The surface this nanobody covered, on a GIY-YIG domain-containing protein from Actinomycetes, combined a helix, neighbouring strands and loops, offering both exposed backbone and aromatic side chains. All structures and outcomes here are computed predictions, plausible but unverified by experiment.

Target sequence: MPGRRYLLTSWLVRAMIPEHTIGTYTLWAPDAPIYIGRSDTCLRRRLIEHTATWAPDTRFTFDVSRTAQDAFAMECSLFHALGDSTSNVEHPPRASRSDPACPFCRSTVTAILDNRLTQGMNQ

Starting nanobody, numbered sequentially rather than by an antibody scheme: EVQLVESGGGLVQAGGSLRLSCAASGRTFSKYAVGWFRQAPGKERTFVARIQPKNGYAYYADSVKGRFTISRDNAKNTVYLQMNSLKPEDTAIYYCAAARPDSPINSYDYWGQGTQVTVSS

Co-folded model of the target and the binder:
């Protein structure tokens, strides 16, 4: 379901997002996405912090996740889909070094393909 | 570490123009959001303009909209503030600052030492 873009104000963030919620978000200028992020602990607090960063007409969308790993995967999906339009310079960091790497990176795809070729040779 | 040096300040008559520069040394500037702030004598430092990395998204304090333009040149590791239609109330020390793209407007990691702009009537 496409998300509505909500005006980025502390009041509306508190109305829409429960405390202690893990998830991802996108910030929007009127015509384009401008920033993507996540919170592994409290999405509400993270978005409230952003109210002090961006122009007053900035809007937000968000997605709730069950785990930090799921939030990371969603953030990666958004970064690869929308990142050319946004201020995000660096790829999202994993929540834990033991978690799987981004499933959408070219380096991950290249590693998967190399592994499949190696496994095929042994089979 | 990023070290920031402002330049381009000076004395100018009302209605005139100046271009301030914020040059970074050490690490590349291209990953940072950059803001300009100003402080008049006896007053608190206030926000002027900010430019984001990568997409170049920029926004301004209401008092300077339409008169000031922030831009960046990553090849020169420099951010500019073009100030047109200057007014005496623009008189201040101008500071540049750098932070992560998601940092709040008052939470910059690196600051320059400032450059004086004086607008005479």
């Amino acid at each position: 379901m496409p998300g509505r873009r909500y005006l980025l104000t502390s009041w509306l963030v508190r109305a829409m997002i429960p405390e202690h919620t893990i998830g991802t978000y996108t910030l929007w200028a009127p015509d384009a996405p401008i920033y993507i992020g996540r919170s592994d602990t409290c999405l509400r607090r993270r978005l409230i912090e952003h109210t002090a960063t961006w122009a007053p007409d900035t809007r937000f969308t968000f997605d709730v996740s069950r785990t930090a790993q799921d939030a990371f995967a969603m953030e990666c999906s958004l970064f690869h889909a929308l990142g050319d339009s946004t201020s995000n310079v660096e790829h999202p960091p994993r929540a834990s070094r033991s978690d799987p790497a981004c499933p959408f990176c070219r380096s991950t795809v290249t590693a998967i393909l190399d592994n499949r070729l190696t496994q095929g040779m042994n089979q | 570490e990023v070290q920031l040096v402002e330049s381009g300040g000076g004395l100018v008559q009302a209605g005139g123009s100046l271009r301030l520069s914020c040059a970074a040394s050490g690490r590349t500037f291209s990953k940072y959001a950059v803001g300009w702030f100003r402080q008049a004598p006896g007053k608190e430092r206030t926000f002027v303009a900010r430019i984001q990395p990568k997409n170049g998204y920029a926004y301004y304090a209401d008092s300077v909209k339409g008169r000031f333009t922030i831009s960046r040149d990553n090849a020169k590791n420099t951010v500019y503030l073009q100030m047109n239609s200057l007014k005496p109330e623009d008189t201040a020390i101008y500071y540049c600052a750098a932070a992560r793209p998601d940092s709040p407007i008052n939470s910059y990691d690196y600051w320059g030492q400032g450059t004086q702009v004086t607008v005479s009537s």

Round 1 made the substitution I105S in CDR3, where the binder's Ile105 rested against target Ala52 and shared a backbone hydrogen bond with it. The variant came out far behind the start in the prediction and could not be placed reliably. Serine keeps the same backbone, so the loss probably lay in nonpolar packing or loop support.

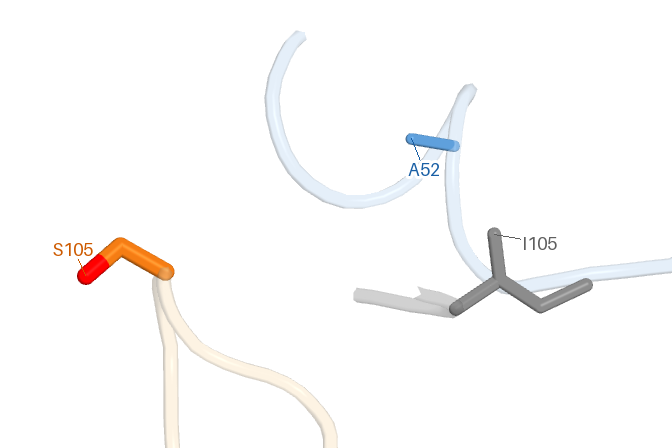
I105S overlaid on the earlier pose near target Ala52, with the old side chain gray, the new one orange and the target blue. Throughout, dashed lines are the polar contacts of just the one model drawn; some don't hold up in repeat predictions, and the text doesn't count them.

Round 2 combined Y57F in CDR2 with D102Q in CDR3. Binder Tyr57 lay against target Ala29, Ile34 and Trp54, while binder Asp102 touched target Tyr35 and formed a salt bridge with Arg46. The pair was predicted to be severely damaging, leaving no dependable pose. The missing hydroxyl, the missing charge or both could have been responsible.

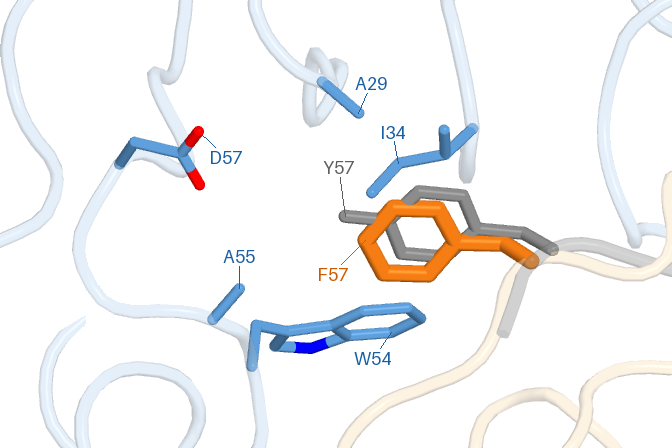
Y57F with target Ala29, Ile34, Trp54, Ala55 and Asp57.

In round 3, N55D changed a CDR2 asparagine that lay along target Ser85 to Ser87, hydrogen bonding to the Ser85 backbone and to Ser87. The prediction put it far behind, with no settled binding mode. Aspartate is similar in size, but its side chain is charged and cannot donate a hydrogen bond, which may have suited this loop poorly.

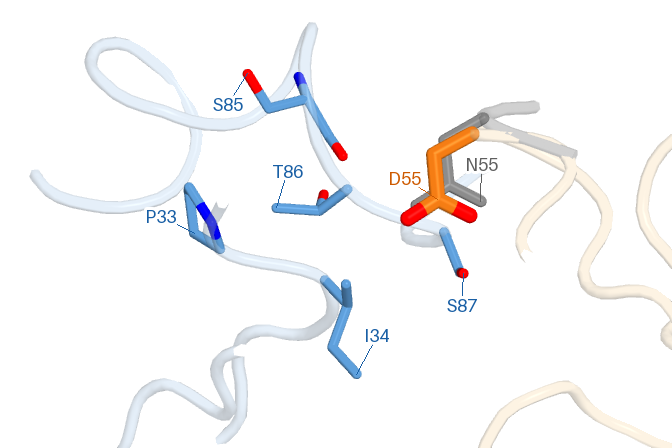
N55D overlaid on the earlier pose, with target Ile34, Ser85, Thr86 and Ser87.

Round 4 tried P104L at a CDR3 proline that only grazed target Glu49, Ala52 and Thr53. Heavy damage was predicted, and the binder's position became uncertain. With so little direct contact to lose, the proline may have mattered for the shape of its loop.

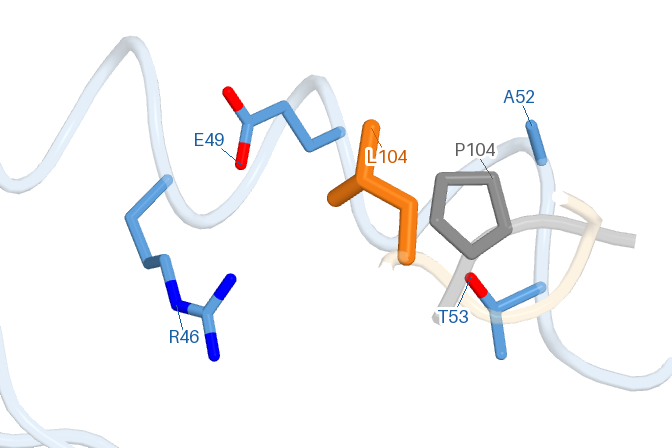
P104L overlaid on the earlier pose, with target Arg46, Glu49, Ala52 and Thr53.

Round 5 introduced D102L, replacing the binder aspartate that met target Tyr35 and Arg46. It came out ahead in the prediction and became the current lead. Leucine packed against target Tyr35 and His50, and its backbone hydrogen bonded to Thr53. These gains apparently outweighed losing the salt bridge, the bond from binder Asn55 to target Ser87, and some packing by binder Tyr59 and Ile105.

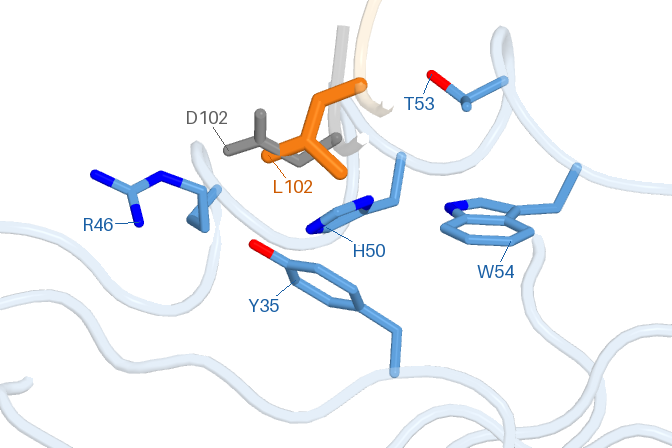
D102L with target Tyr35, Arg46, His50, Thr53 and Trp54.

On that background, round 6 made N55Y, where the asparagine still followed target Ser85 to Ser87 and bonded to the Ser85 backbone. This fell far behind the current lead in the prediction, and no trustworthy pose emerged. A bulky ring probably could not reproduce the small amide's close fit.

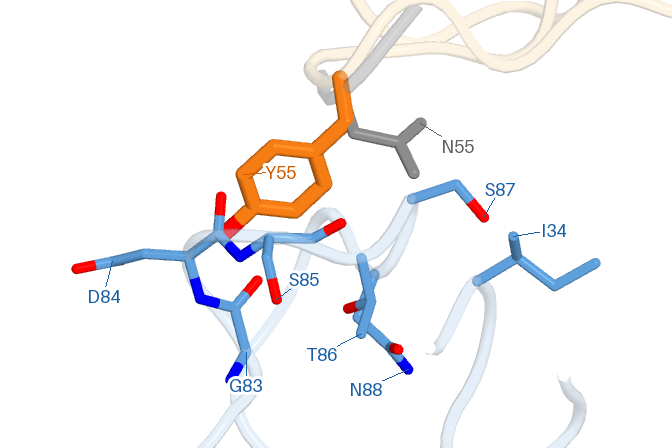
N55Y overlaid on the earlier pose, with target Ile34 and Gly83 through Asn88.

Round 7 paired P53V in CDR2 with the reversion L102D. Binder Pro53 had touched target Val89, and binder Leu102 had contacted target Tyr35 and His50. The combination was predicted to be advantageous and became the current lead. The restored aspartate regained its salt bridge to target Arg46, kept the backbone bond to Thr53, and both packed against and hydrogen bonded to Tyr35.

The valine made no lasting target contact, but its neighbours rearranged. Binder Lys54 reached target Val89 and the Thr86 backbone, and binder Asn55 recovered its bond to target Ser87, although both gave up some packing. Removing the proline may have freed CDR2 to align its polar groups better.

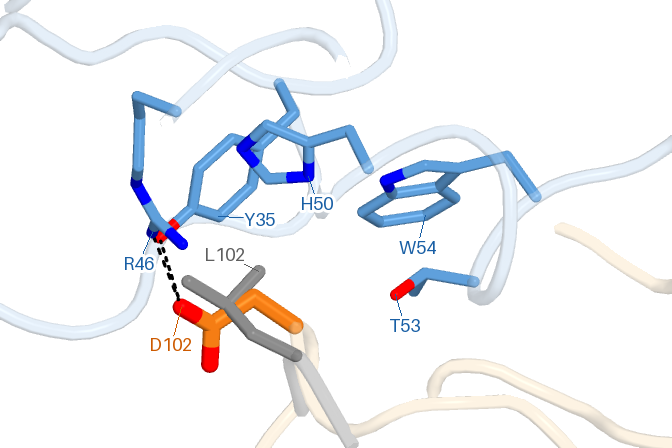
L102D with target Tyr35, Arg46, His50, Thr53 and Trp54.

Round 8 brought Q52L in CDR2 and S107D in CDR3. Binder Gln52 sat against target Trp54 and Ser87, whereas binder Ser107 had no regular partner. The variant finished far behind in the prediction. Leucine kept the same neighbours, the aspartate found none, and binder Arg100 gained a salt bridge to target Glu90. However, hydrogen bonds to target Ser87 and Thr53 disappeared, as did packing between binder Pro101 and target Val89. Those losses may explain the drop, though neither substitution could be singled out.

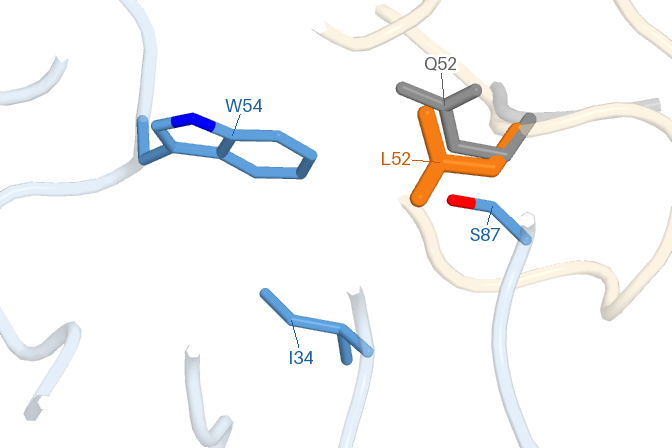
Q52L with target Ile34, Trp54 and Ser87.

Round 9 joined K54L to P104W. Binder Lys54 hydrogen bonded to the backbone of target Gly83, Thr86 and Asn88 and touched Val89, while binder Pro104 skimmed target Ala52 and Thr53. The predicted damage was large, with no reliable placement. Leucine cannot donate to backbone carbonyls as lysine can, but replacing this proline had already been costly by itself, so either change could have sufficed.

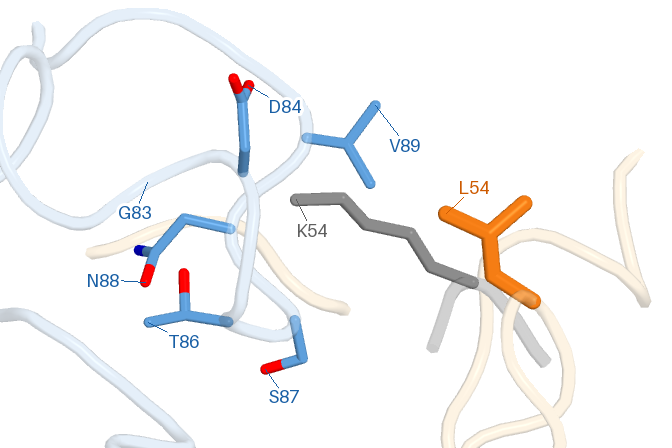
K54L with target Gly83, Asp84 and Thr86 through Val89.

In round 10, Y59D replaced a CDR2 tyrosine lying over target Ala55 and Pro56. It came out behind in the prediction. Aspartate reached only Ala55, suggesting that the ring's breadth had been useful. A new salt bridge between binder Arg100 and target Glu90 did not make up the difference.

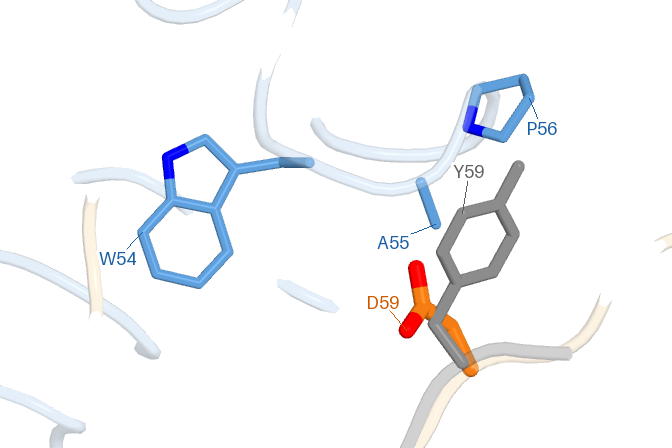
Y59D with target Trp54, Ala55 and Pro56.

Round 11 tested Y57F alone, at the tyrosine contacting target Ala29, Ile34 and Trp54. The prediction placed it behind the current lead. Phenylalanine held on to Ala29 and Ile34 but lost Trp54, so the hydroxyl may have extended or oriented the contact. The setback was smaller than in round 2, although the background also differed.

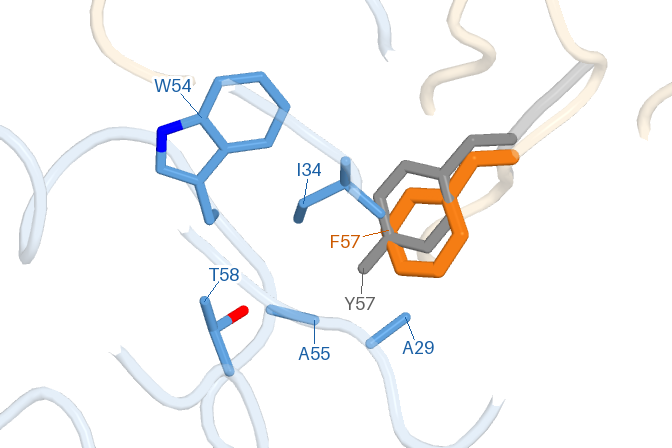
Y57F with target Ala29, Ile34, Trp54, Ala55 and Thr58.

Round 12 combined Q52M, at the glutamine beside target Trp54 and Ser87, with S103A, at a CDR3 serine that just brushed target Thr53. Together they were predicted to be damaging. Both new residues kept the old contacts, which left the result unexplained.

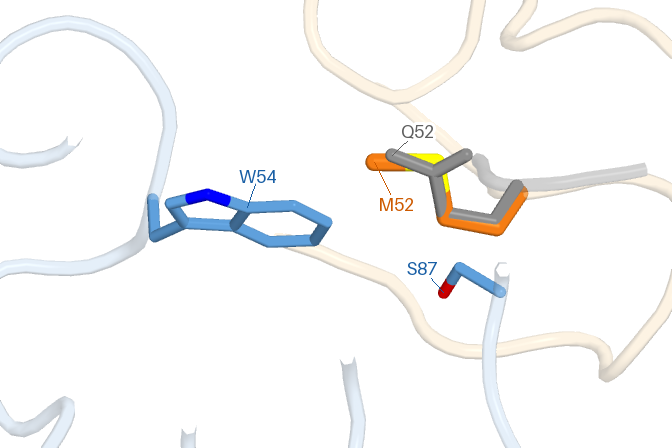
Q52M with target Trp54 and Ser87.

Round 13 shifted the CDR3 proline by one position through S103P and P104T. Both original residues lightly touched target Thr53, and the proline also grazed Ala52. The variant trailed far behind in the prediction, without a well-defined pose. Moving a backbone constraint could have reshaped the loop, though the two changes were not separated.

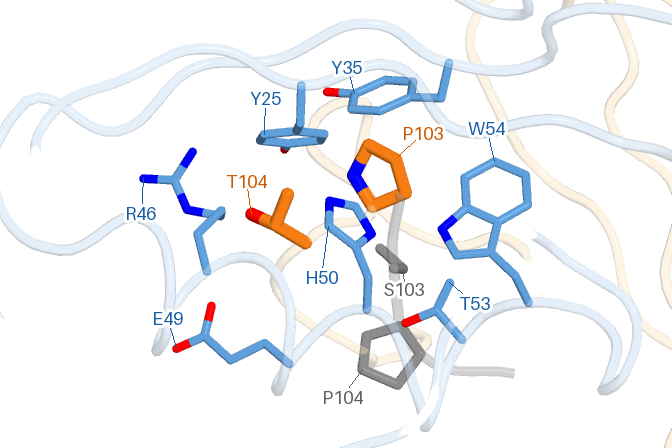
S103P and P104T with target Tyr35, Arg46, Glu49, His50, Thr53 and Trp54.

Round 14 made Y57E, exchanging the ring that covered target Ala29, Ile34 and Trp54 for a carboxylate. This was predicted to be highly damaging, and no convincing complex formed. A flexible, charged side chain was probably a poor match for that nonpolar patch.

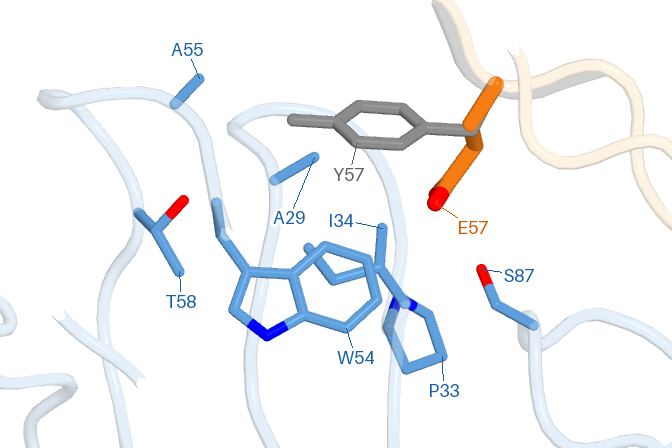
Y57E overlaid on the earlier pose, with target Ala29, Ile34, Trp54 and their neighbours.

Round 15 coupled N55K with Y57L. The asparagine had bonded to target Ser85 and Ser87, and the tyrosine had rested on target Ala29, Ile34 and Trp54. The pair landed far behind in the prediction, with its placement unresolved. Lysine may have been too long and leucine too small, but their effects could not be told apart.

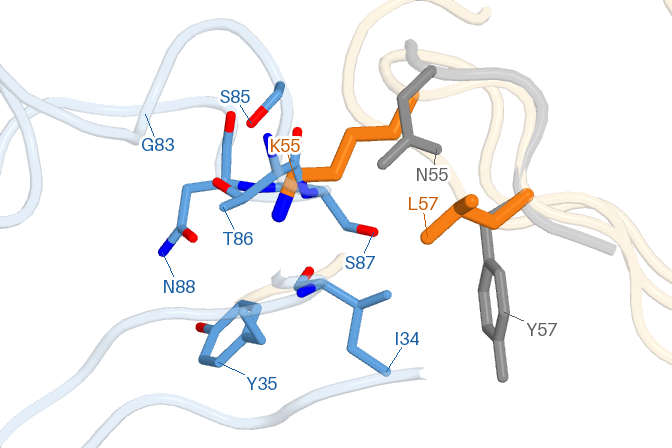
N55K and Y57L overlaid on the earlier pose, with target Ile34, Tyr35, Gly83 and Ser85 through Asn88.

The best design overall was the lead from round 7: EVQLVESGGGLVQAGGSLRLSCAASGRTFSKYAVGWFRQAPGKERTFVARIQVKNGYAYYADSVKGRFTISRDNAKNTVYLQMNSLKPEDTAIYYCAAARPDSPINSYDYWGQGTQVTVSS

It came out far ahead of the start in the prediction, with a confidently modelled interface. Because position 102 had returned to aspartate, P53V was the only net substitution, so the overall gain belonged to a residue with no steady target contact of its own.

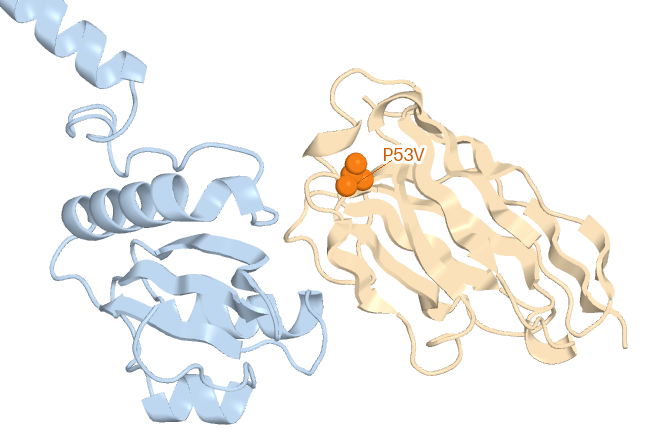
The whole final complex, with the target pale blue, the binder pale orange and the P53V side chain as orange spheres.

For this target, the predictions favored a CDR2 that offered hydrogen bond donors to target Gly83 through Asn88: a long lysine at binder position 54 and a compact asparagine at 55, preceded by valine rather than proline at 53. They also favored binder Tyr57 over target Ala29, Ile34 and Trp54, and binder Tyr59 over target Ala55 and Pro56. Binder Gln52 looked worth keeping, although it was only changed in pairs.

In CDR3, position 102 could engage target Tyr35 with either aspartate, which also paired with Arg46, or leucine, which was tested only alongside binder Pro53. The predictions favored retaining binder Pro104 and Ile105. They argued against acidic side chains at binder positions 55, 57 and 59, against bulk at 55, and against assuming that a residue with little target contact was free to change.